# Interface mutations in a minibinder against a Tessaracoccus YbjN domain protein

The target was a YbjN domain-containing protein from Tessaracoccus, possibly a single domain of the full protein. Its binding site spanned a helical surface, neighboring strands and adjoining loops.

Target sequence: MPDAVAPHPEFADDAATLAPITHERLVATLESMAFDFEEDDGVLTALIEGGHPCWFSITGPNDEEIALNIQARWRPSLDVSNLAQAFQTVNDWNGTQIFPRAITVPDENDNCVFVADFTQDFDRGVTDLQLENAIAVALTTTMNFLEYLNAQFPDALDDDYGFTGDDQPSAQ

Starting binder, 67 residues: SLIDELIEAGERLVEETEGVDPKYSEFMLRILKIILEDGDLDDEEKIQFYSDMKDQYYTYVEFEKYR

The target's helical surface presented L83, A84, F87, V90 and N91. Beside it ran the segment from R101 to D110, and beyond that lay a strand face bearing T59, Q71 and D117. All structures and binding effects described here were computed, and none was measured experimentally. Each step introduced binder mutations into the baseline, the best design up to that point.

## The target helix and adjacent strand

Step 1 combined I31R, D52N and Q56F. I31 had touched target V80 and L83, D52 had hydrogen-bonded to target N91, and Q56 had lain against target F87, V90 and I103 while bonding to T104. Predicted binding was greatly reduced, and the binder could not be placed reliably. A charge facing a hydrophobic patch may have contributed, but no mutation was isolated.

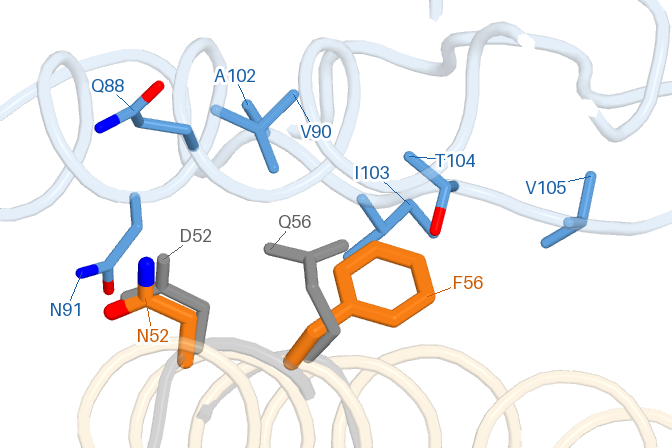
Q56F and D52N, overlaid on the earlier pose, with old side chains in gray, new ones in orange and target residues including V90, N91 and T104 in blue. The close-ups each come from a single predicted structure, whose polar contacts are dashed; the text goes by what most predictions agree on, which may be fewer bonds.

Step 2 introduced Q48F, Q56L and K65M. Besides replacing Q56, it altered Q48, which had no persistent contact, and K65, which grazed target G60 and P61. The set was predicted to destabilize the complex. No dependable pose emerged to explain why.

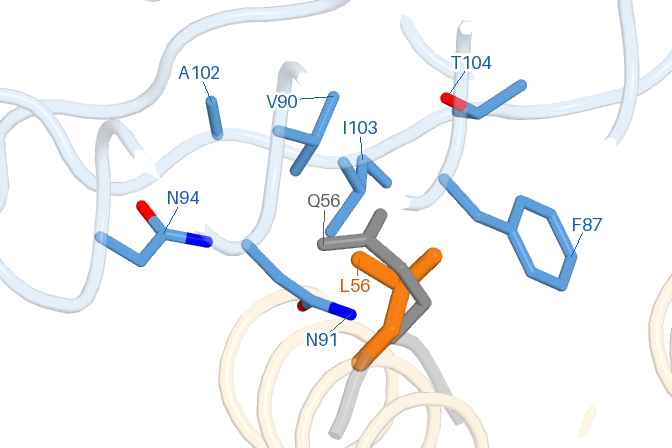
Q56L near target F87, V90, I103 and T104.

Step 3 tested Q56M alone, replacing the glutamine bonded to target T104. Predicted binding was greatly improved, and the variant became the baseline. M56 touched target F87, V90, N91 and I103. Elsewhere, binder F27 gained target T104 and V105, and binder K23 replaced R30 in a salt bridge to target D110. A flexible, unbranched side chain probably fitted this largely nonpolar site, although the shifts along binder helix 2 may also have mattered.

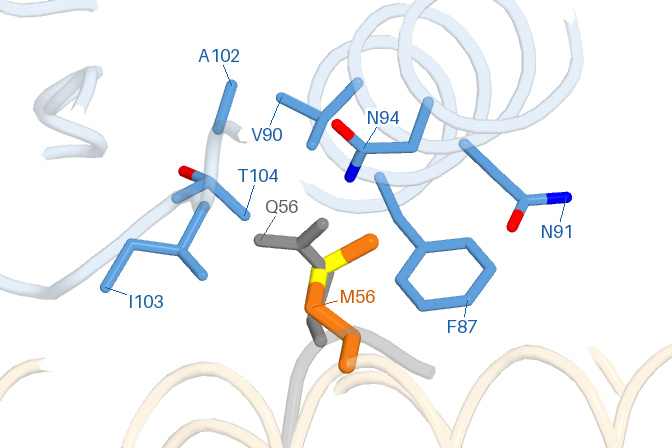
Q56M among target F87, V90, N91 and I103.

Step 4 comprised F49V, S51A and T59D. F49 had rested on target F87, S51 had no lasting partner, and binder T59 had touched target I103. The mutations were predicted to stabilize the complex and were all carried forward. D59 formed a salt bridge with target R101, which lost its pairing with binder E62. V49 only brushed target F87, and A51 stayed out of contact. The new charge pair was a plausible cause, though it was not tested separately.

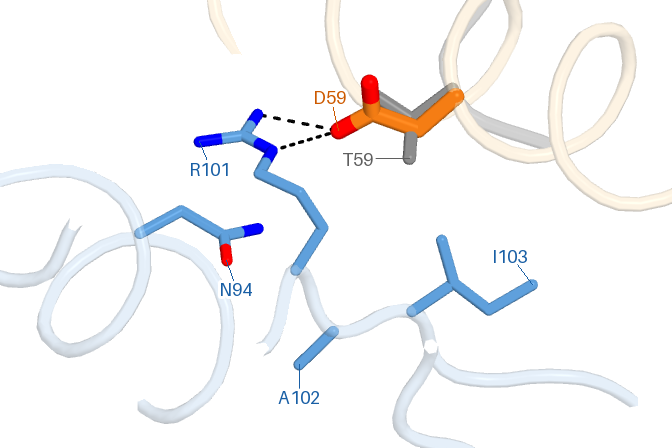
T59D beside target N94, R101 and I103.

## The strand face and acidic loop

Step 5 paired F63Y with R67I. F63 had covered target R101, A102, I103 and D117, and R67 had hydrogen-bonded to target Q71. Predicted binding was sharply reduced. Y63 lay against target Q71, I103 and V115, while I67 made no persistent contact. Either the lost arginine bond or the need to accommodate a hydroxyl could have been responsible.

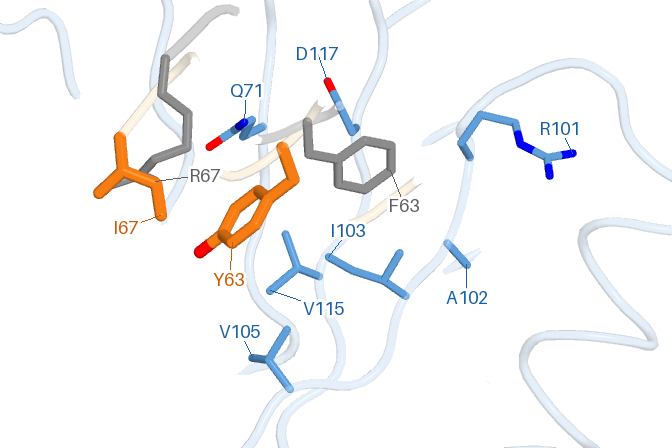
F63Y and R67I with target Q71, I103, V115 and D117.

Step 6, Y66L, replaced a ring touching target T59 and N69. Predicted binding was essentially unchanged, and Y66 was retained. Leucine still reached target T59, suggesting that the contact with N69 added little.

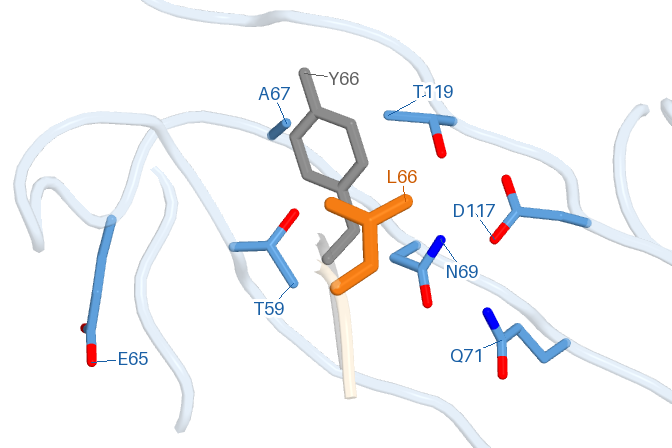
Y66L near target T59, A67 and N69.

Step 7 made K23R and Y24W. K23 had paired with target D110, touched P106 and bonded to the backbone of D107 and E108. Y24 had engaged target T104, V105 and P106. The pair was predicted to destabilize the complex strongly. W24 preserved the tyrosine's contacts, whereas R23 kept only target D107 and D110. Arginine may have fitted this loop less well, but a cost from the larger indole could not be excluded.

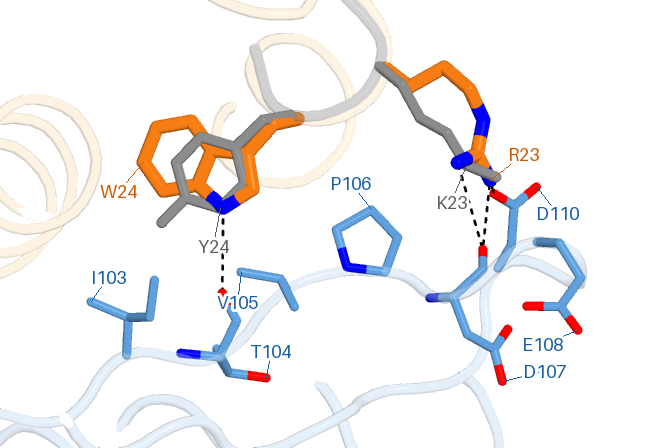
K23R and Y24W alongside target V105, P106, D107 and D110.

## The central patch and its rim

Step 8 combined G39Y with the reversion M56Q. G39, in a binder loop, had no regular contact, and M56 had touched target F87, V90 and I103. Predicted binding was improved, and both mutations entered the baseline. Y39 reached target A84, Q56 hydrogen-bonded to target N91 and the backbone of F87, and binder D52 regained a bond to target N91. Glutamine thus had different polar partners than at the start. The gain could have come from these bonds, the added ring or both, so it did not establish that glutamine surpassed methionine.

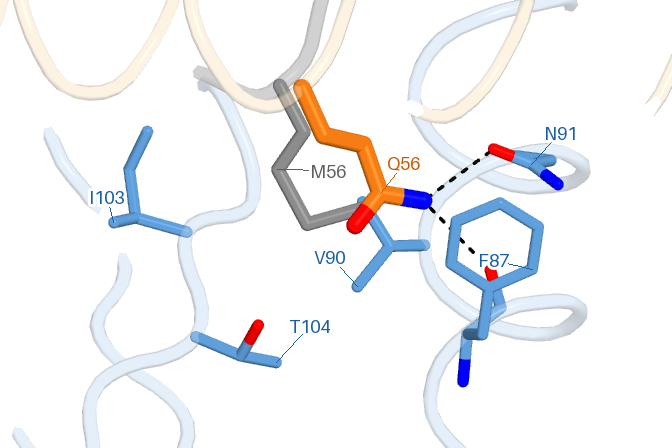
M56Q with target F87, V90 and N91.

In step 9, Q56V shortened the side chain bonded to target F87 and N91. A large reduction in predicted binding followed. Valine touched target F87, V90 and N91 without either hydrogen bond. Since nonpolar methionine had been favored earlier, short reach and β-branching, which is unfavorable in helices, were likelier explanations than lost polarity alone.

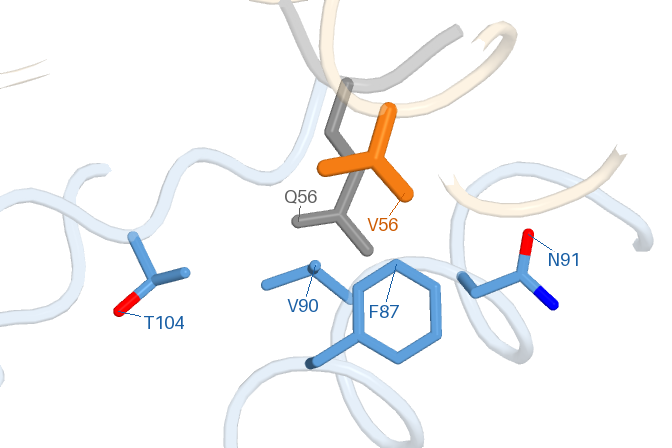
Q56V facing target F87, V90 and N91.

Step 10, Y24V, removed a ring that lay against target V105. It was predicted to destabilize the complex markedly. V24 only skimmed target P106, and was probably too short to span the gap as well as less suited to a helix.

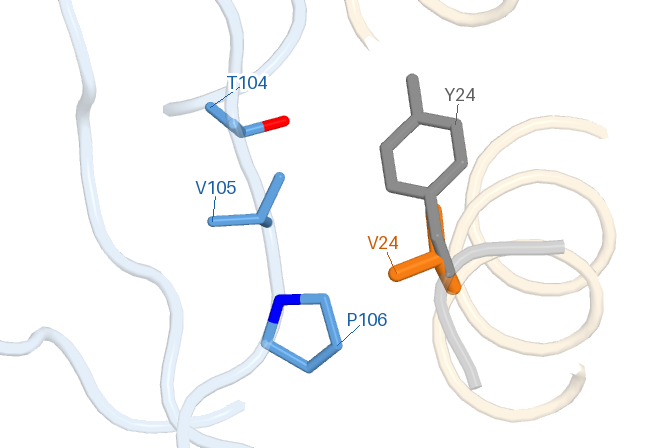
Y24V beside target T104, V105 and P106.

Step 11 tested D52E, lengthening a residue that touched target F87 and bonded to N91. Predicted binding remained about the same, so the baseline kept D52. Glutamate made the same contacts, suggesting that either length could position the carboxylate.

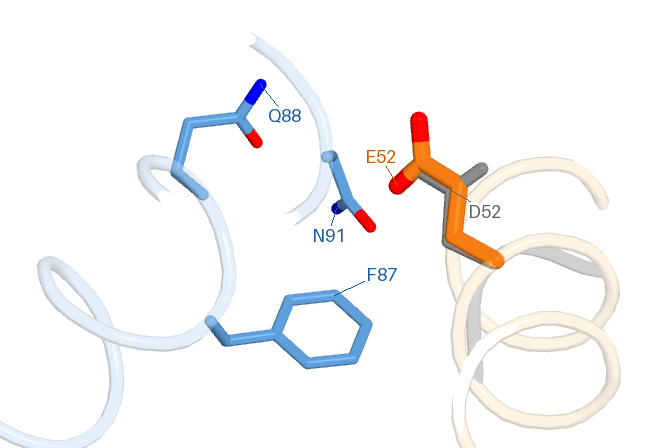
D52E near target F87, Q88 and N91.

Step 12 brought together K23R, D55R and Y60A. K23 had contacted target P106 and D110, D55 had no consistent partner, and Y60 had leaned on target V105. Predicted binding was greatly reduced. R23 kept the salt bridge and bonded to the target D107 backbone, A60 touched target I103, and binder Y66 lost several contacts. Removing the ring at position 60 may have been costly, as may K23R, which again appeared only in combination.

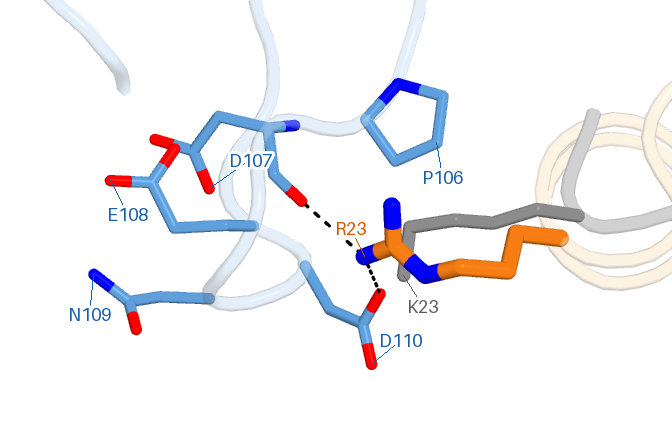
K23R with target P106, D107 and D110.

Step 13, Q56I, again replaced the glutamine bonded to target F87 and N91. The complex was predicted to be strongly destabilized. Isoleucine touched target F87, V90 and I103, much as methionine had, but offered no hydrogen bonds in place of glutamine's. The contrast with methionine supported the inference that β-branching was poorly tolerated here.

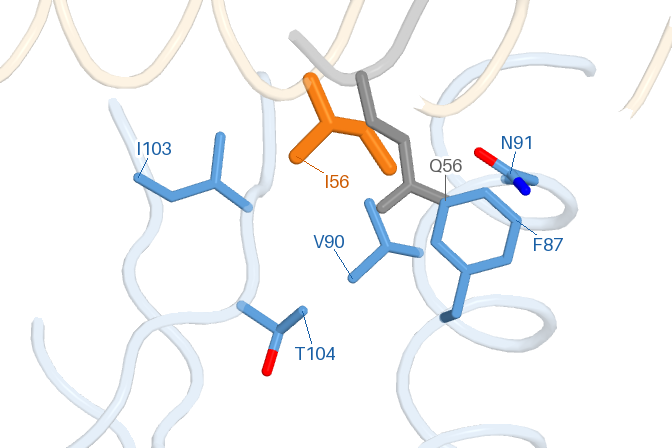
Q56I among target F87, V90 and I103.

## The binder's C-terminal end and the target strands

Step 14 introduced R67Y at the terminal residue, which had only light contact with target T59 and Q71. Predicted binding was reduced. Y67 settled against both and hydrogen-bonded to target N69, but binder Y66 lost its hold on target T59 and A67. The new ring apparently gained its contacts at its neighbor's expense.

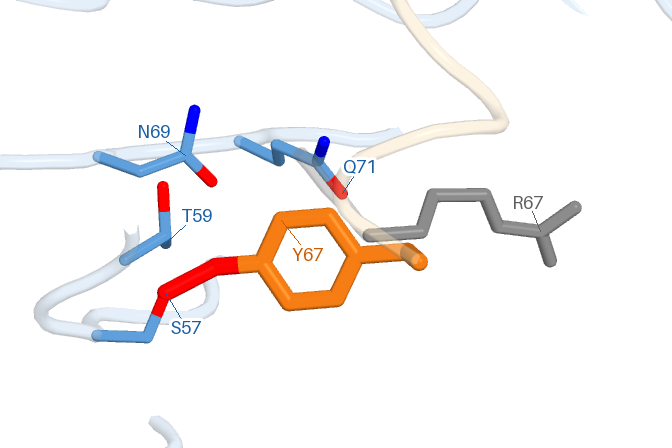
R67Y near target T59, N69 and Q71.

Step 15 combined D59Y and R67L. D59 had lain against target R101, while R67 had grazed target T59 and Q71. The outcome was a steep reduction in predicted binding. Y59 touched target N94, R101 and I103, and L67 scarcely reached target Q71. The wider contact may not have compensated for removing a negative charge beside target R101, although R67L could also have contributed.

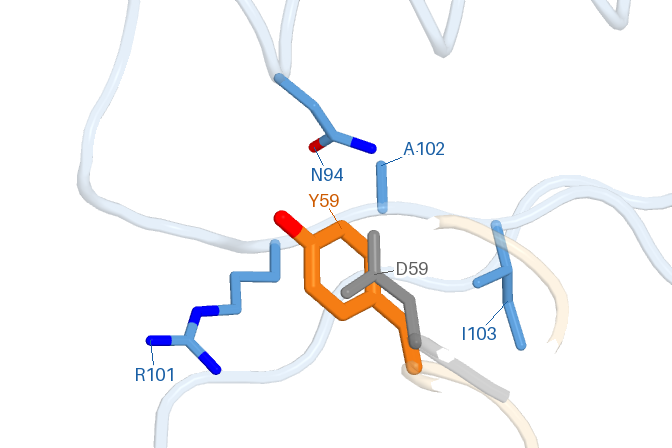
D59Y with target N94, R101 and I103.

Step 16 made Y39F and Y60K, at tyrosines touching target A84 and V105, respectively. Together they were predicted to destabilize the complex severely. F39 retained target A84, while K60 contacted target I103 and V105 and bonded to the backbone of S170. Exchanging a ring for a charge on this nonpolar strand seemed the likelier cause, but the mutations were not separated.

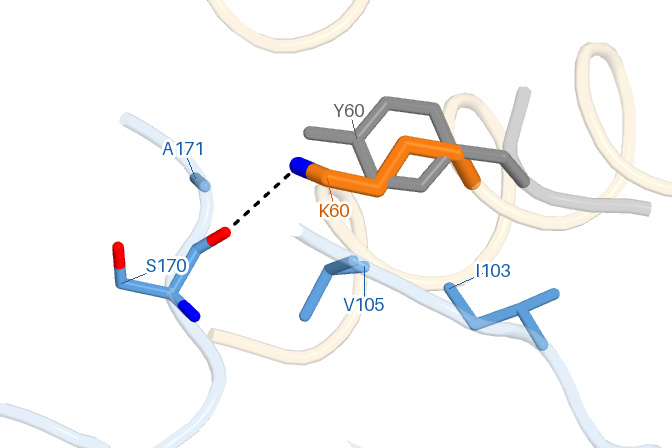
Y60K beside target I103, V105 and S170.

Step 17, F63W, enlarged a ring seated on target Q71, I103, V115 and D117. This left predicted binding effectively unchanged, and F63 stayed. Tryptophan kept those partners, hydrogen-bonded to target Q71 and also reached target V105, P169 and S170. The site evidently had room, but the contacts did not explain the absence of a gain.

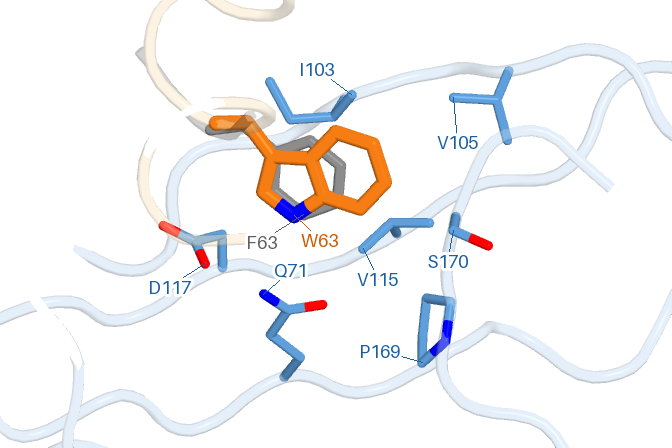
F63W among target Q71, I103, V115, D117 and P169.

Step 18 paired D52N with Y66W. D52 had touched target F87 and bonded to N91, and Y66 had spanned target T59, G60, P61, A67 and T119. Predicted binding was greatly reduced. W66 preserved the tyrosine's contacts, whereas N52 kept its neighbors but lost the hydrogen bond. Given that glutamate had been tolerated, loss of the carboxylate was a reasonable, though unproven, explanation.

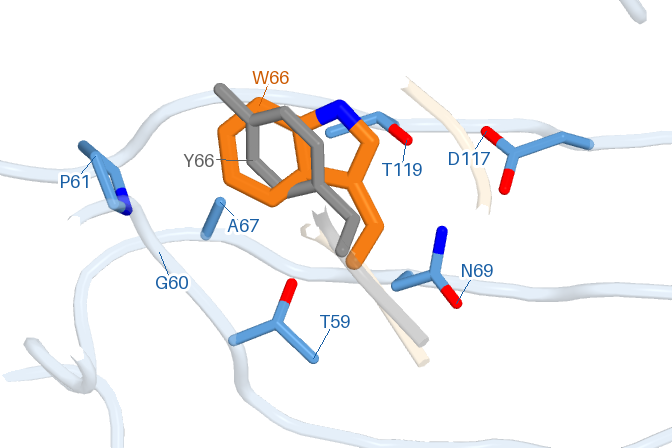
Y66W with target T59, G60, P61, A67 and T119.

## The whole interface

The best design was the baseline from step 8, carrying G39Y, F49V, S51A and T59D. Its predicted binding was greatly improved over the start, and its interface was modelled with confidence.

Final binder sequence: SLIDELIEAGERLVEETEGVDPKYSEFMLRILKIILEDYDLDDEEKIQVYADMKDQYYDYVEFEKYR

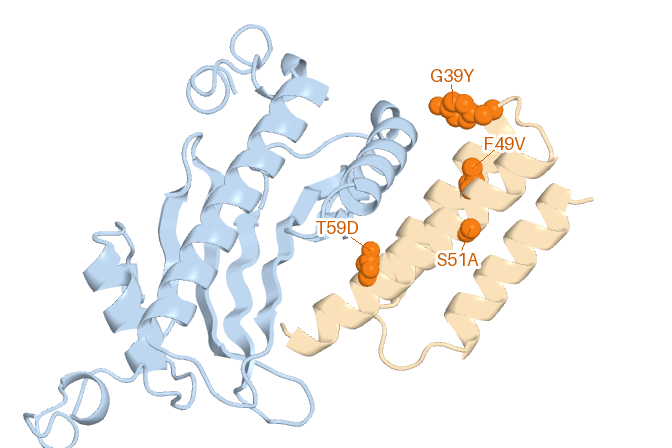
The final complex, with the target in pale blue, the binder in pale orange and side chains differing from the start as orange spheres.

The predictions favored nonpolar cover of target L83, A84 and F87, supplied by binder F27, I31, I35, Y39, V49 and M53. Next to this patch, they preferred a long side chain without β-branching at position 56, either glutamine or methionine depending on the surrounding design. They also favored aspartate or glutamate at position 52, facing target N91, and the reach of tyrosine at position 24, over target V105.

Less directly, combined mutations supported binder K23 at target D110, binder D59 at target R101 and binder Y60 at target V105. On the strand face, position 63 accepted phenylalanine or tryptophan, and position 66 tolerated leucine in an earlier baseline.

The predictions argued most clearly against valine or isoleucine at position 56, valine at 24 and tyrosine at 67. Larger side chains at the binder's C-terminal end added contacts without improving predicted binding.